Biochemist: A loop leucine stands out on our target, a bacterial DUF7831 domain-containing protein, with the nanobody's CDR1 and CDR2 gathered around it.

The target is MFLQQGLMVIKQKMIYRQDLQQNPDKIYLFGDNEERRGLGGQAIQMRGEPNAVGVRTKRRPRLKESDFWTDETFDSNCRLIEEDLAPVRQHLAAGGTVIMPEDGIGTGLAQLAERAPKTYVYLQEAFASLI

The starting binder is EVQLVESGGGLVQPGGSLRLSCAASRFTFDDDDMYWVRQAPGKGLEWVSEINLEGDVTKYPDSVKGRFTISRDNAKNTLYLQMNSLRPEDTAVYYCAAGYDDEKMLLRLLRPDYRGQGTLVTVSS

Predicted starting complex, target first:
Amino acid sequence: MFLQQGLMVIKQKMIYRQDLQQNPDKIYLFGDNEERRGLGGQAIQMRGEPNAVGVRTKRRPRLKESDFWTDETFDSNCRLIEEDLAPVRQHLAAGGTVIMPEDGIGTGLAQLAERAPKTYVYLQEAFASLI
Amino acid sequence: EVQLVESGGGLVQPGGSLRLSCAASRFTFDDDDMYWVRQAPGKGLEWVSEINLEGDVTKYPDSVKGRFTISRDNAKNTLYLQMNSLRPEDTAVYYCAAGYDDEKMLLRLLRPDYRGQGTLVTVSS
């Protein structure tokens, strides 16, 4: 008899740093940037915790035009996303739980749907494939 | 060292409005984004809003979108948060923040004694 593992990815409306600290066996995802810096958005709750995984969706933490991904670098964007998801996939394969923000990743500060729509679709498909 | 002073908090009934201010006391705002964050009683910090240097890109979580408006006046070195349609769940101490020196900023946000006073907003029904 197989044990179904397809619902090990859980969306959570509000994530607090205390949640990560009290659930060290779960991985929490947040939207990140290539510099791995800044505390905007969901990063304020998660950056620095050992069970947090930042999934890159922008170049830098600021909101200047040059700080955003666009589809001009689609291939590089996708490679970075897959690199960040590798430990997430390993955790799920080991039967672990992954917590995602209900508001989504790439939808806030990174503005992926508007600025890099091909990358955005790729990211959504990558998240769907975690199930 | 940056000194940021929050003001404008108070007691307000649900559905009311408040305007928060954040002033830099000793220098001009640099080329950094500015934030509002809040901490409700017994909870961790929550990111509330961010605005870029130019003031033309603003971001909010769904919990406040449509009700809160961040703005900045760089000539006055002042950041604002207009809060409308306030709800009891908006009760918190509100703080402003600047810059992206992550290691120093992370320590300040994780250590309440480094955050400064903030400004208390109480929405009571």

Structural biologist: That is target L63, numbering each chain sequentially rather than by an antibody scheme. All the structures and outcomes here are computed, not measured.

Biochemist: What does E50->D do in the binder's CDR2?

Structural biologist: It is predicted to strengthen binding greatly, and becomes the working design. The shorter acid leaves target L63 but still touches target L109, while binder D101 comes to rest against target R37. Shortening may ease crowding near L63.

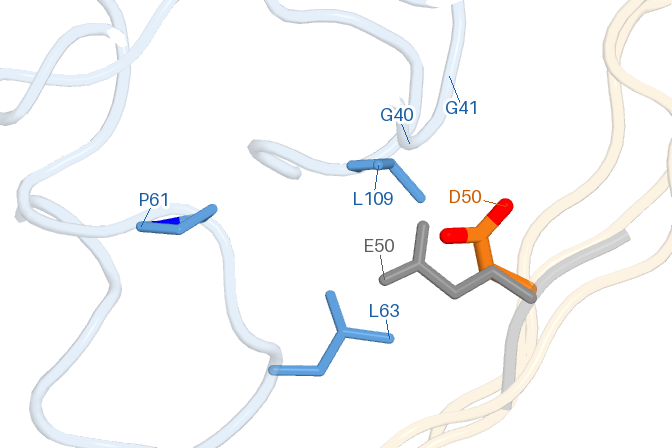
E50->D is shown near target L63 and L109, with the old side chain gray, the new one orange and target residues blue. Throughout, dashed lines are the polar contacts of just the one model drawn; the text goes by what most predictions agree on, which may be fewer bonds.

Biochemist: How about N52->I in CDR2 with Y100->S in CDR3?

Structural biologist: Predicted binding is far weaker, so neither stays. N52 lay against target L63, and Y100 against target P61 and R62. The variant has no reliable placement, and either swap could be responsible.

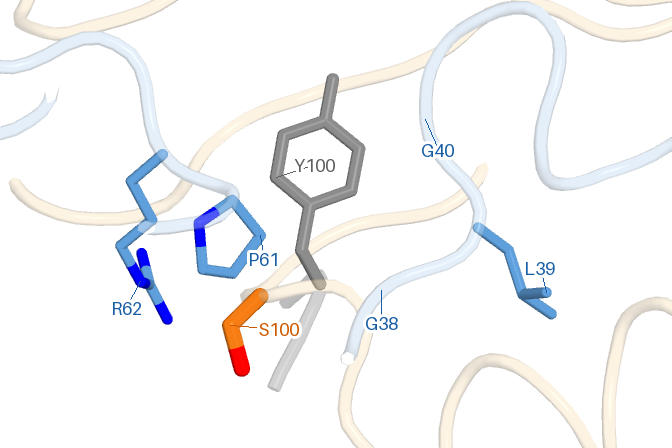
Y100->S is overlaid on the earlier pose beside target P61 and R62.

Biochemist: And V57->T in CDR2?

Structural biologist: It is predicted to weaken binding sharply, leaving the pose uncertain. Valine touched target L63. Threonine is similar in size, so its hydroxyl probably suits that greasy neighbor poorly.

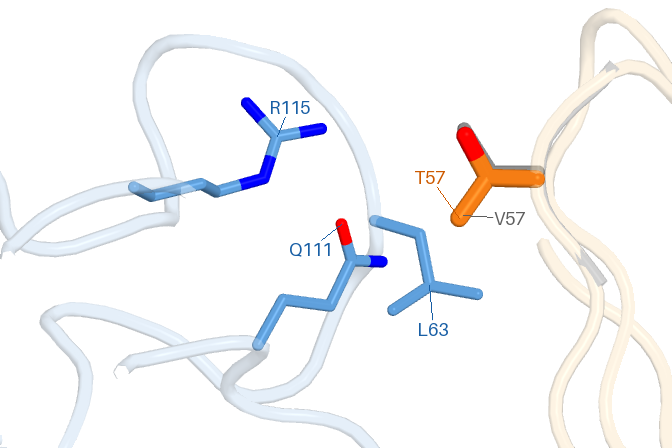
V57->T appears with target L63, Q111 and R115.

Biochemist: What about N52->L alone?

Structural biologist: Binding is expected to be much weaker, and the binder cannot be placed with confidence. Leucine might seem a natural partner for target L63, but the asparagine also hydrogen-bonds to that residue's backbone in the starting model. Its small amide may be what fits.

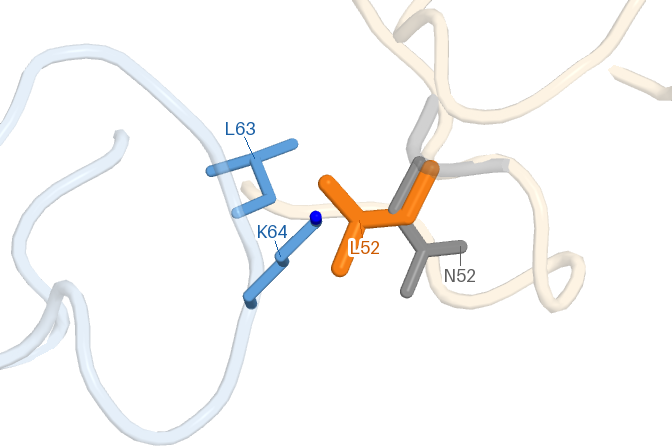
N52->L is overlaid on the earlier pose near target L63 and K64.

Biochemist: What follows from the charge reversal D101->R in CDR3?

Structural biologist: A large predicted loss of binding. D101 met target R37 through packing, a backbone hydrogen bond and a salt bridge. No dependable pose remains, plausibly because the two arginines repel.

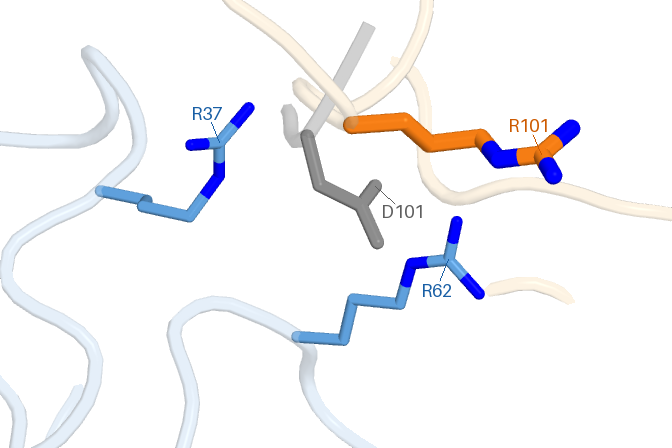
D101->R is drawn with target R37 and R62.

Biochemist: Back in CDR2, how does D50->M fare?

Structural biologist: It is predicted to weaken binding, so D50 stays. Methionine keeps target L109 and adds L63, while the salt bridge to target R37 passes from binder D101 to D102. Extra hydrophobic contact need not improve the whole interface.

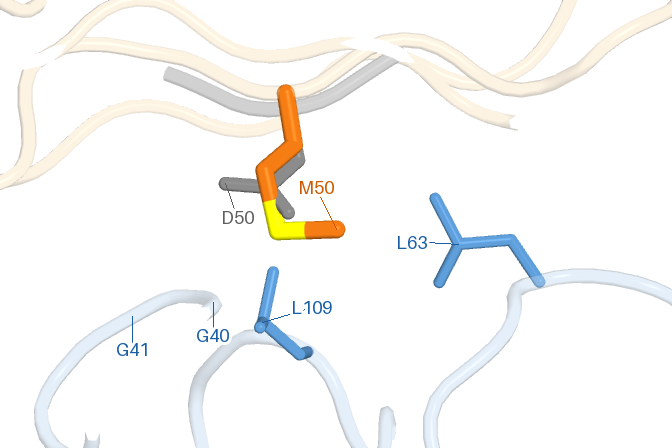
D50->M is shown beside target L63 and L109.

Biochemist: Suppose a step combines Y35->F in CDR1 and L110->P in CDR3?

Structural biologist: Predicted binding is essentially unchanged, and neither is adopted. Y35 grazed target L39 and L110 touched target R17, whereas their replacements make no lasting contact. Those interactions seem dispensable here.

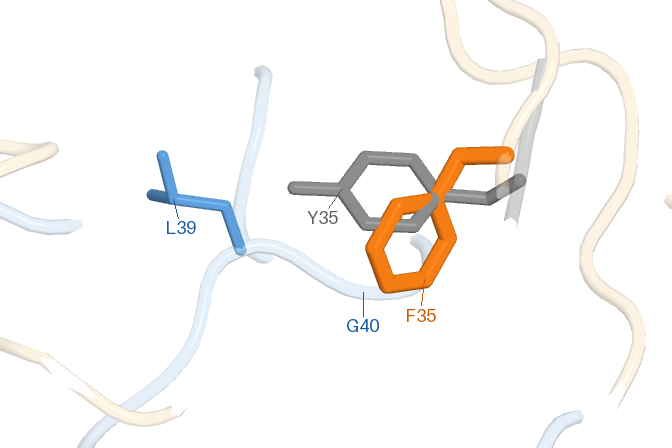
Y35->F appears with target L39 and G40.

Biochemist: And D101->E?

Structural biologist: That is predicted to weaken binding severely. Glutamate keeps the charge but loses every interaction with target R37, and a new salt bridge from binder D31 to target K64 does not compensate. Length apparently matters as well as charge.

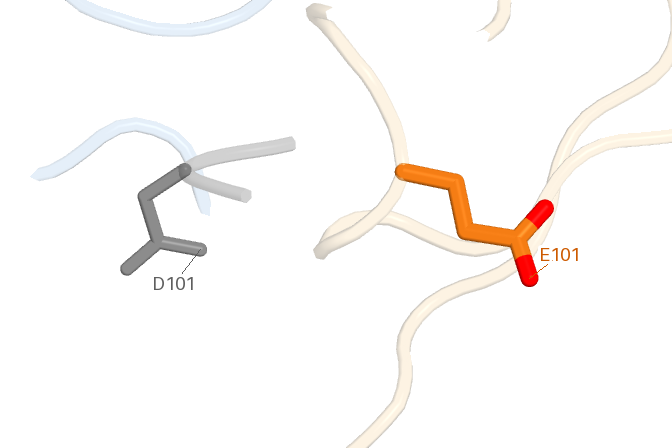
D101->E is shown with the old binder laid onto the new pose and no target residue near enough to draw.

Biochemist: What of Y100->N with L109->D, both in the binder's CDR3?

Structural biologist: Modelled binding falls steeply. Asparagine only brushes target R62, where the ring covered P61 and R62. Aspartate gives up the leucine's hold on target L39 and I44, an unwelcoming patch for a charge. The salt bridge to target R37 also goes, and the two swaps' effects cannot be separated.

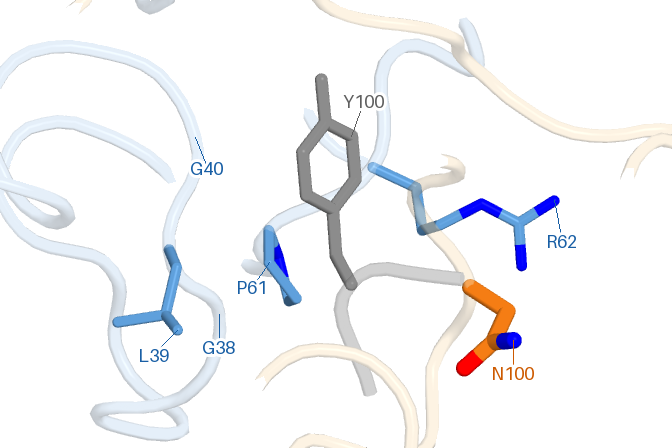
Y100->N is drawn beside target P61 and R62.

Biochemist: How do D50->Y and N52->I do together?

Structural biologist: They are predicted to weaken binding greatly. The original residues touched target L109 and L63 respectively, and the variant has no convincing pose. Added bulk may be the trouble, at either position.

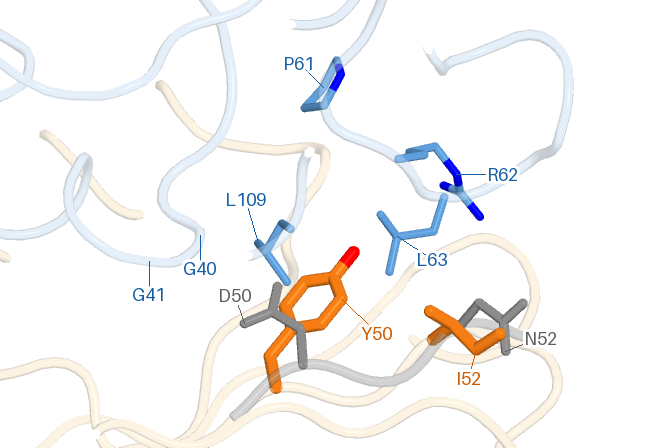
D50->Y and N52->I appear near target P61, R62, L63 and L109.

Biochemist: And D33->S in CDR1 with N52->D?

Structural biologist: Expected binding is far weaker, with no trustworthy placement. Both old residues touched target L63, and D33 hydrogen-bonded to its backbone. Aspartate at 52 lacks the amide's hydrogen-bond donor, a possible cause that this pair cannot establish.

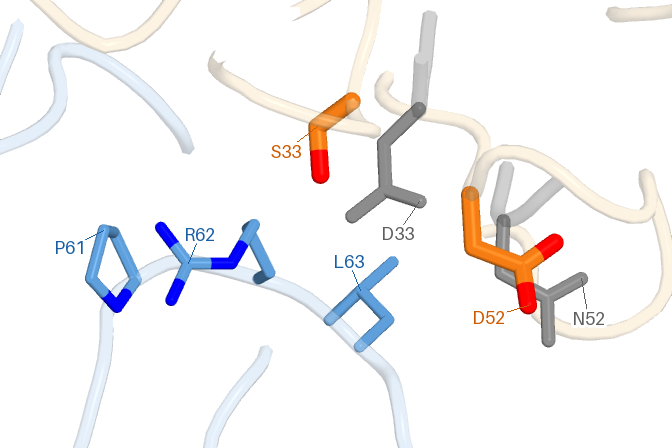
D33->S and N52->D are shown with target P61, R62 and L63.

Biochemist: What does an aromatic ring do there, with N52->Y?

Structural biologist: It too is predicted to weaken binding heavily, and the pose is unresolved. Every replacement suggests that the spot beside target L63 prefers a small, neutral, polar group.

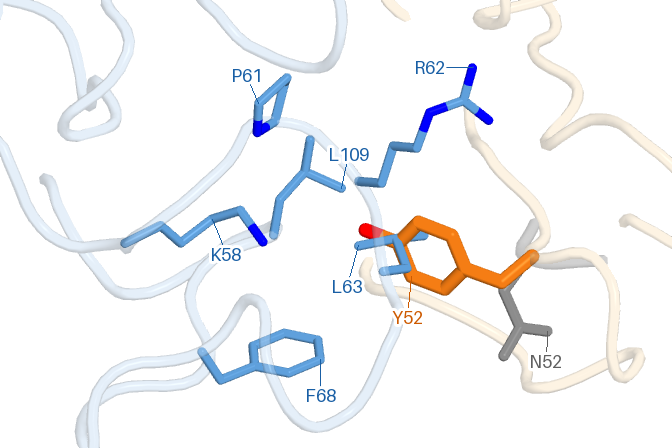
N52->Y is overlaid on the earlier pose near target P61, L63 and F68.

Biochemist: What about K59->G in CDR2 with L106->F in CDR3?

Structural biologist: This step is predicted to strengthen binding, and both swaps enter the working design. Lysine touched target G108, L109 and Q111 and hydrogen-bonded to the G108 backbone, while glycine merely skims L109. Phenylalanine keeps the leucine's contact with target L39. Its ring may cover that residue better, but the contacts do not explain the gain or assign it to either swap.

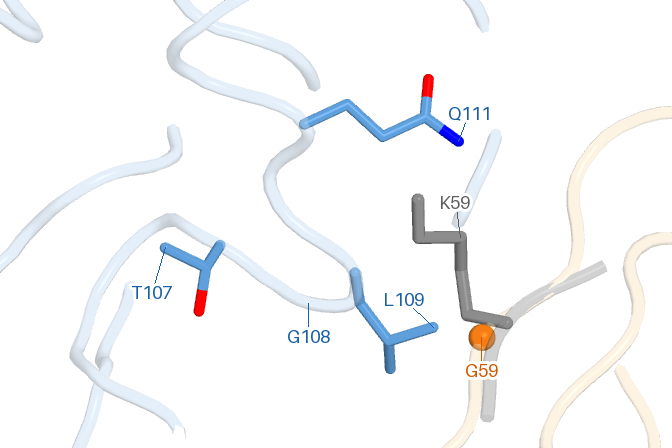
K59->G is drawn with target G108, L109 and Q111.

Biochemist: From there, D50->Y with F106->Y?

Structural biologist: Predicted binding drops sharply. The old residues met target L109 and L39 respectively, and no credible pose replaces that arrangement. Tyrosine may crowd position 50, or its hydroxyl may be unwelcome beside target L39.

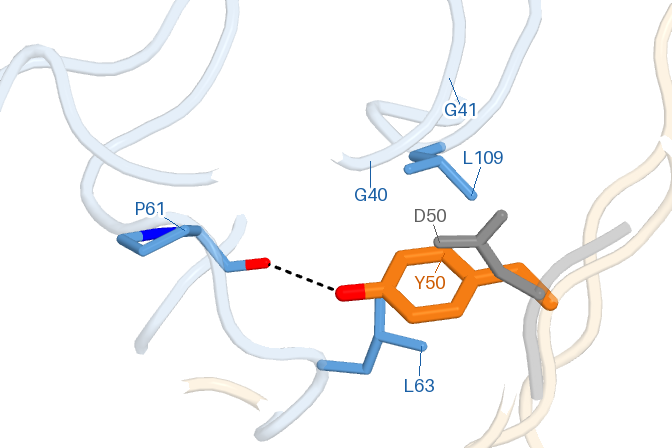
D50->Y appears among target G40, G41, L63 and L109.

Biochemist: And D31->Q in CDR1 with binder L109->I?

Structural biologist: The pair is predicted to weaken binding greatly. Position 31 loses a glancing touch on target R62, position 109 loses target I44, and binder V57 leaves target L63. Isoleucine is still hydrophobic, so branching may matter, though that swap is not isolated.

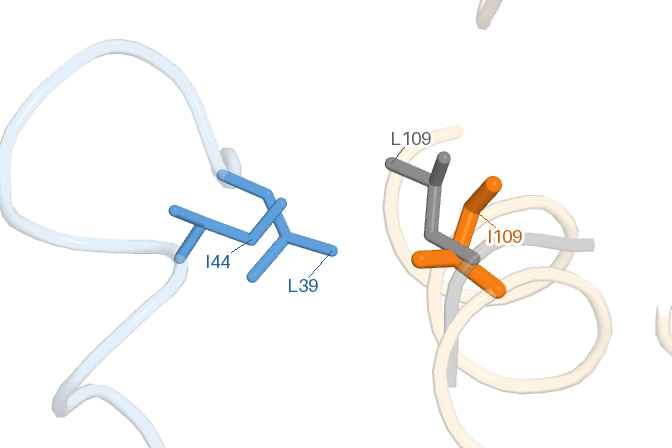
Binder L109->I is shown with target L39 and I44.

Biochemist: How about D33->V with F106->W?

Structural biologist: Computed binding is much weaker, and the placement becomes unreliable. Valine cannot make D33's hydrogen bond to the target L63 backbone, and tryptophan may be too large against target L39. Either could contribute.

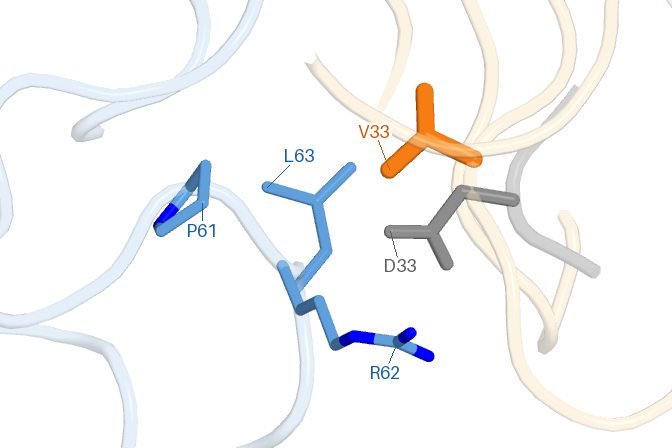
D33->V is drawn beside target P61, R62 and L63.

Biochemist: What happens with D33->S and D50->E?

Structural biologist: Together they are predicted to strengthen binding, and both are carried forward. Serine loses the hydrogen bond and only grazes target R62 and L63, while glutamate reaches L63 as well as target L109. Binder D102 gains contacts with target R37 and G38, and M105 with target L39, though V37 leaves target I44. Glutamate ranked far below aspartate when D33 was present, so perhaps the small, neutral serine relieves crowding or repulsion.

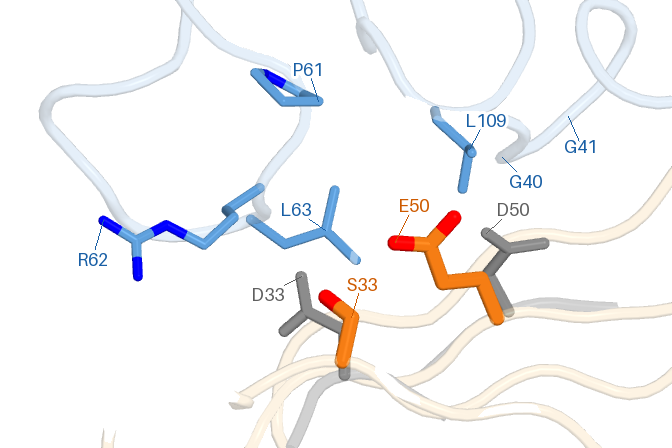
D33->S and D50->E appear with target R62, L63 and L109.

Biochemist: And S33->N?

Structural biologist: Predicted binding holds about level, so serine stays. Asparagine rests against target L63 and hydrogen-bonds to the P61 backbone, and binder E50 gains a bond to the backbone of target G41. These bonds may only repay the cost of shedding water.

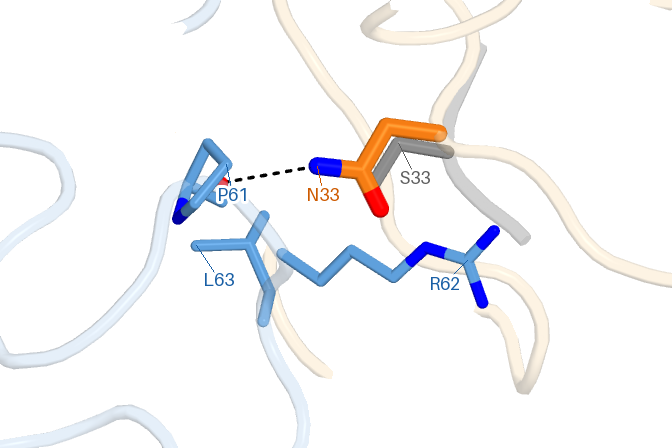
S33->N is shown near target P61, R62 and L63.

Biochemist: Which design comes out best overall?

Structural biologist: The one carrying D33->S, K59->G and L106->F, with E50 as at the start. Its modelled interface is confident, and it is predicted to bind far better than the starting binder.

Its sequence is EVQLVESGGGLVQPGGSLRLSCAASRFTFDDDSMYWVRQAPGKGLEWVSEINLEGDVTGYPDSVKGRFTISRDNAKNTLYLQMNSLRPEDTAVYYCAAGYDDEKMFLRLLRPDYRGQGTLVTVSS

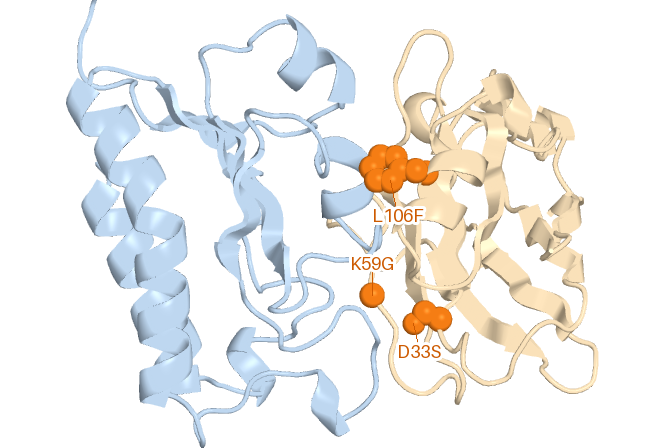
The whole final complex shows the target in pale blue and the binder in pale orange, with side chains that differ from the start as orange spheres.

Biochemist: So what does this target want from a binder?

Structural biologist: Around target L63, the predictions favor a small amide at binder 52 and a nonpolar valine at 57. They favor an acid at 50, chosen together with 33: aspartate alongside D33 or, better, glutamate alongside serine or asparagine.

In CDR3 they favor a short acid at 101, near target R37. On the less direct evidence of paired swaps, they also favor Y100 over target P61 and R62, leucine at binder 109 against target I44, and F106 on target L39 together with glycine at binder 59. Framework L45 and W47 also meet the target, but remain untested.

The changes to avoid are replacing binder N52, adding a hydroxyl at 57, lengthening or reversing the acid at 101, and probably putting bulk at 50 or charge against the target's L39 and I44.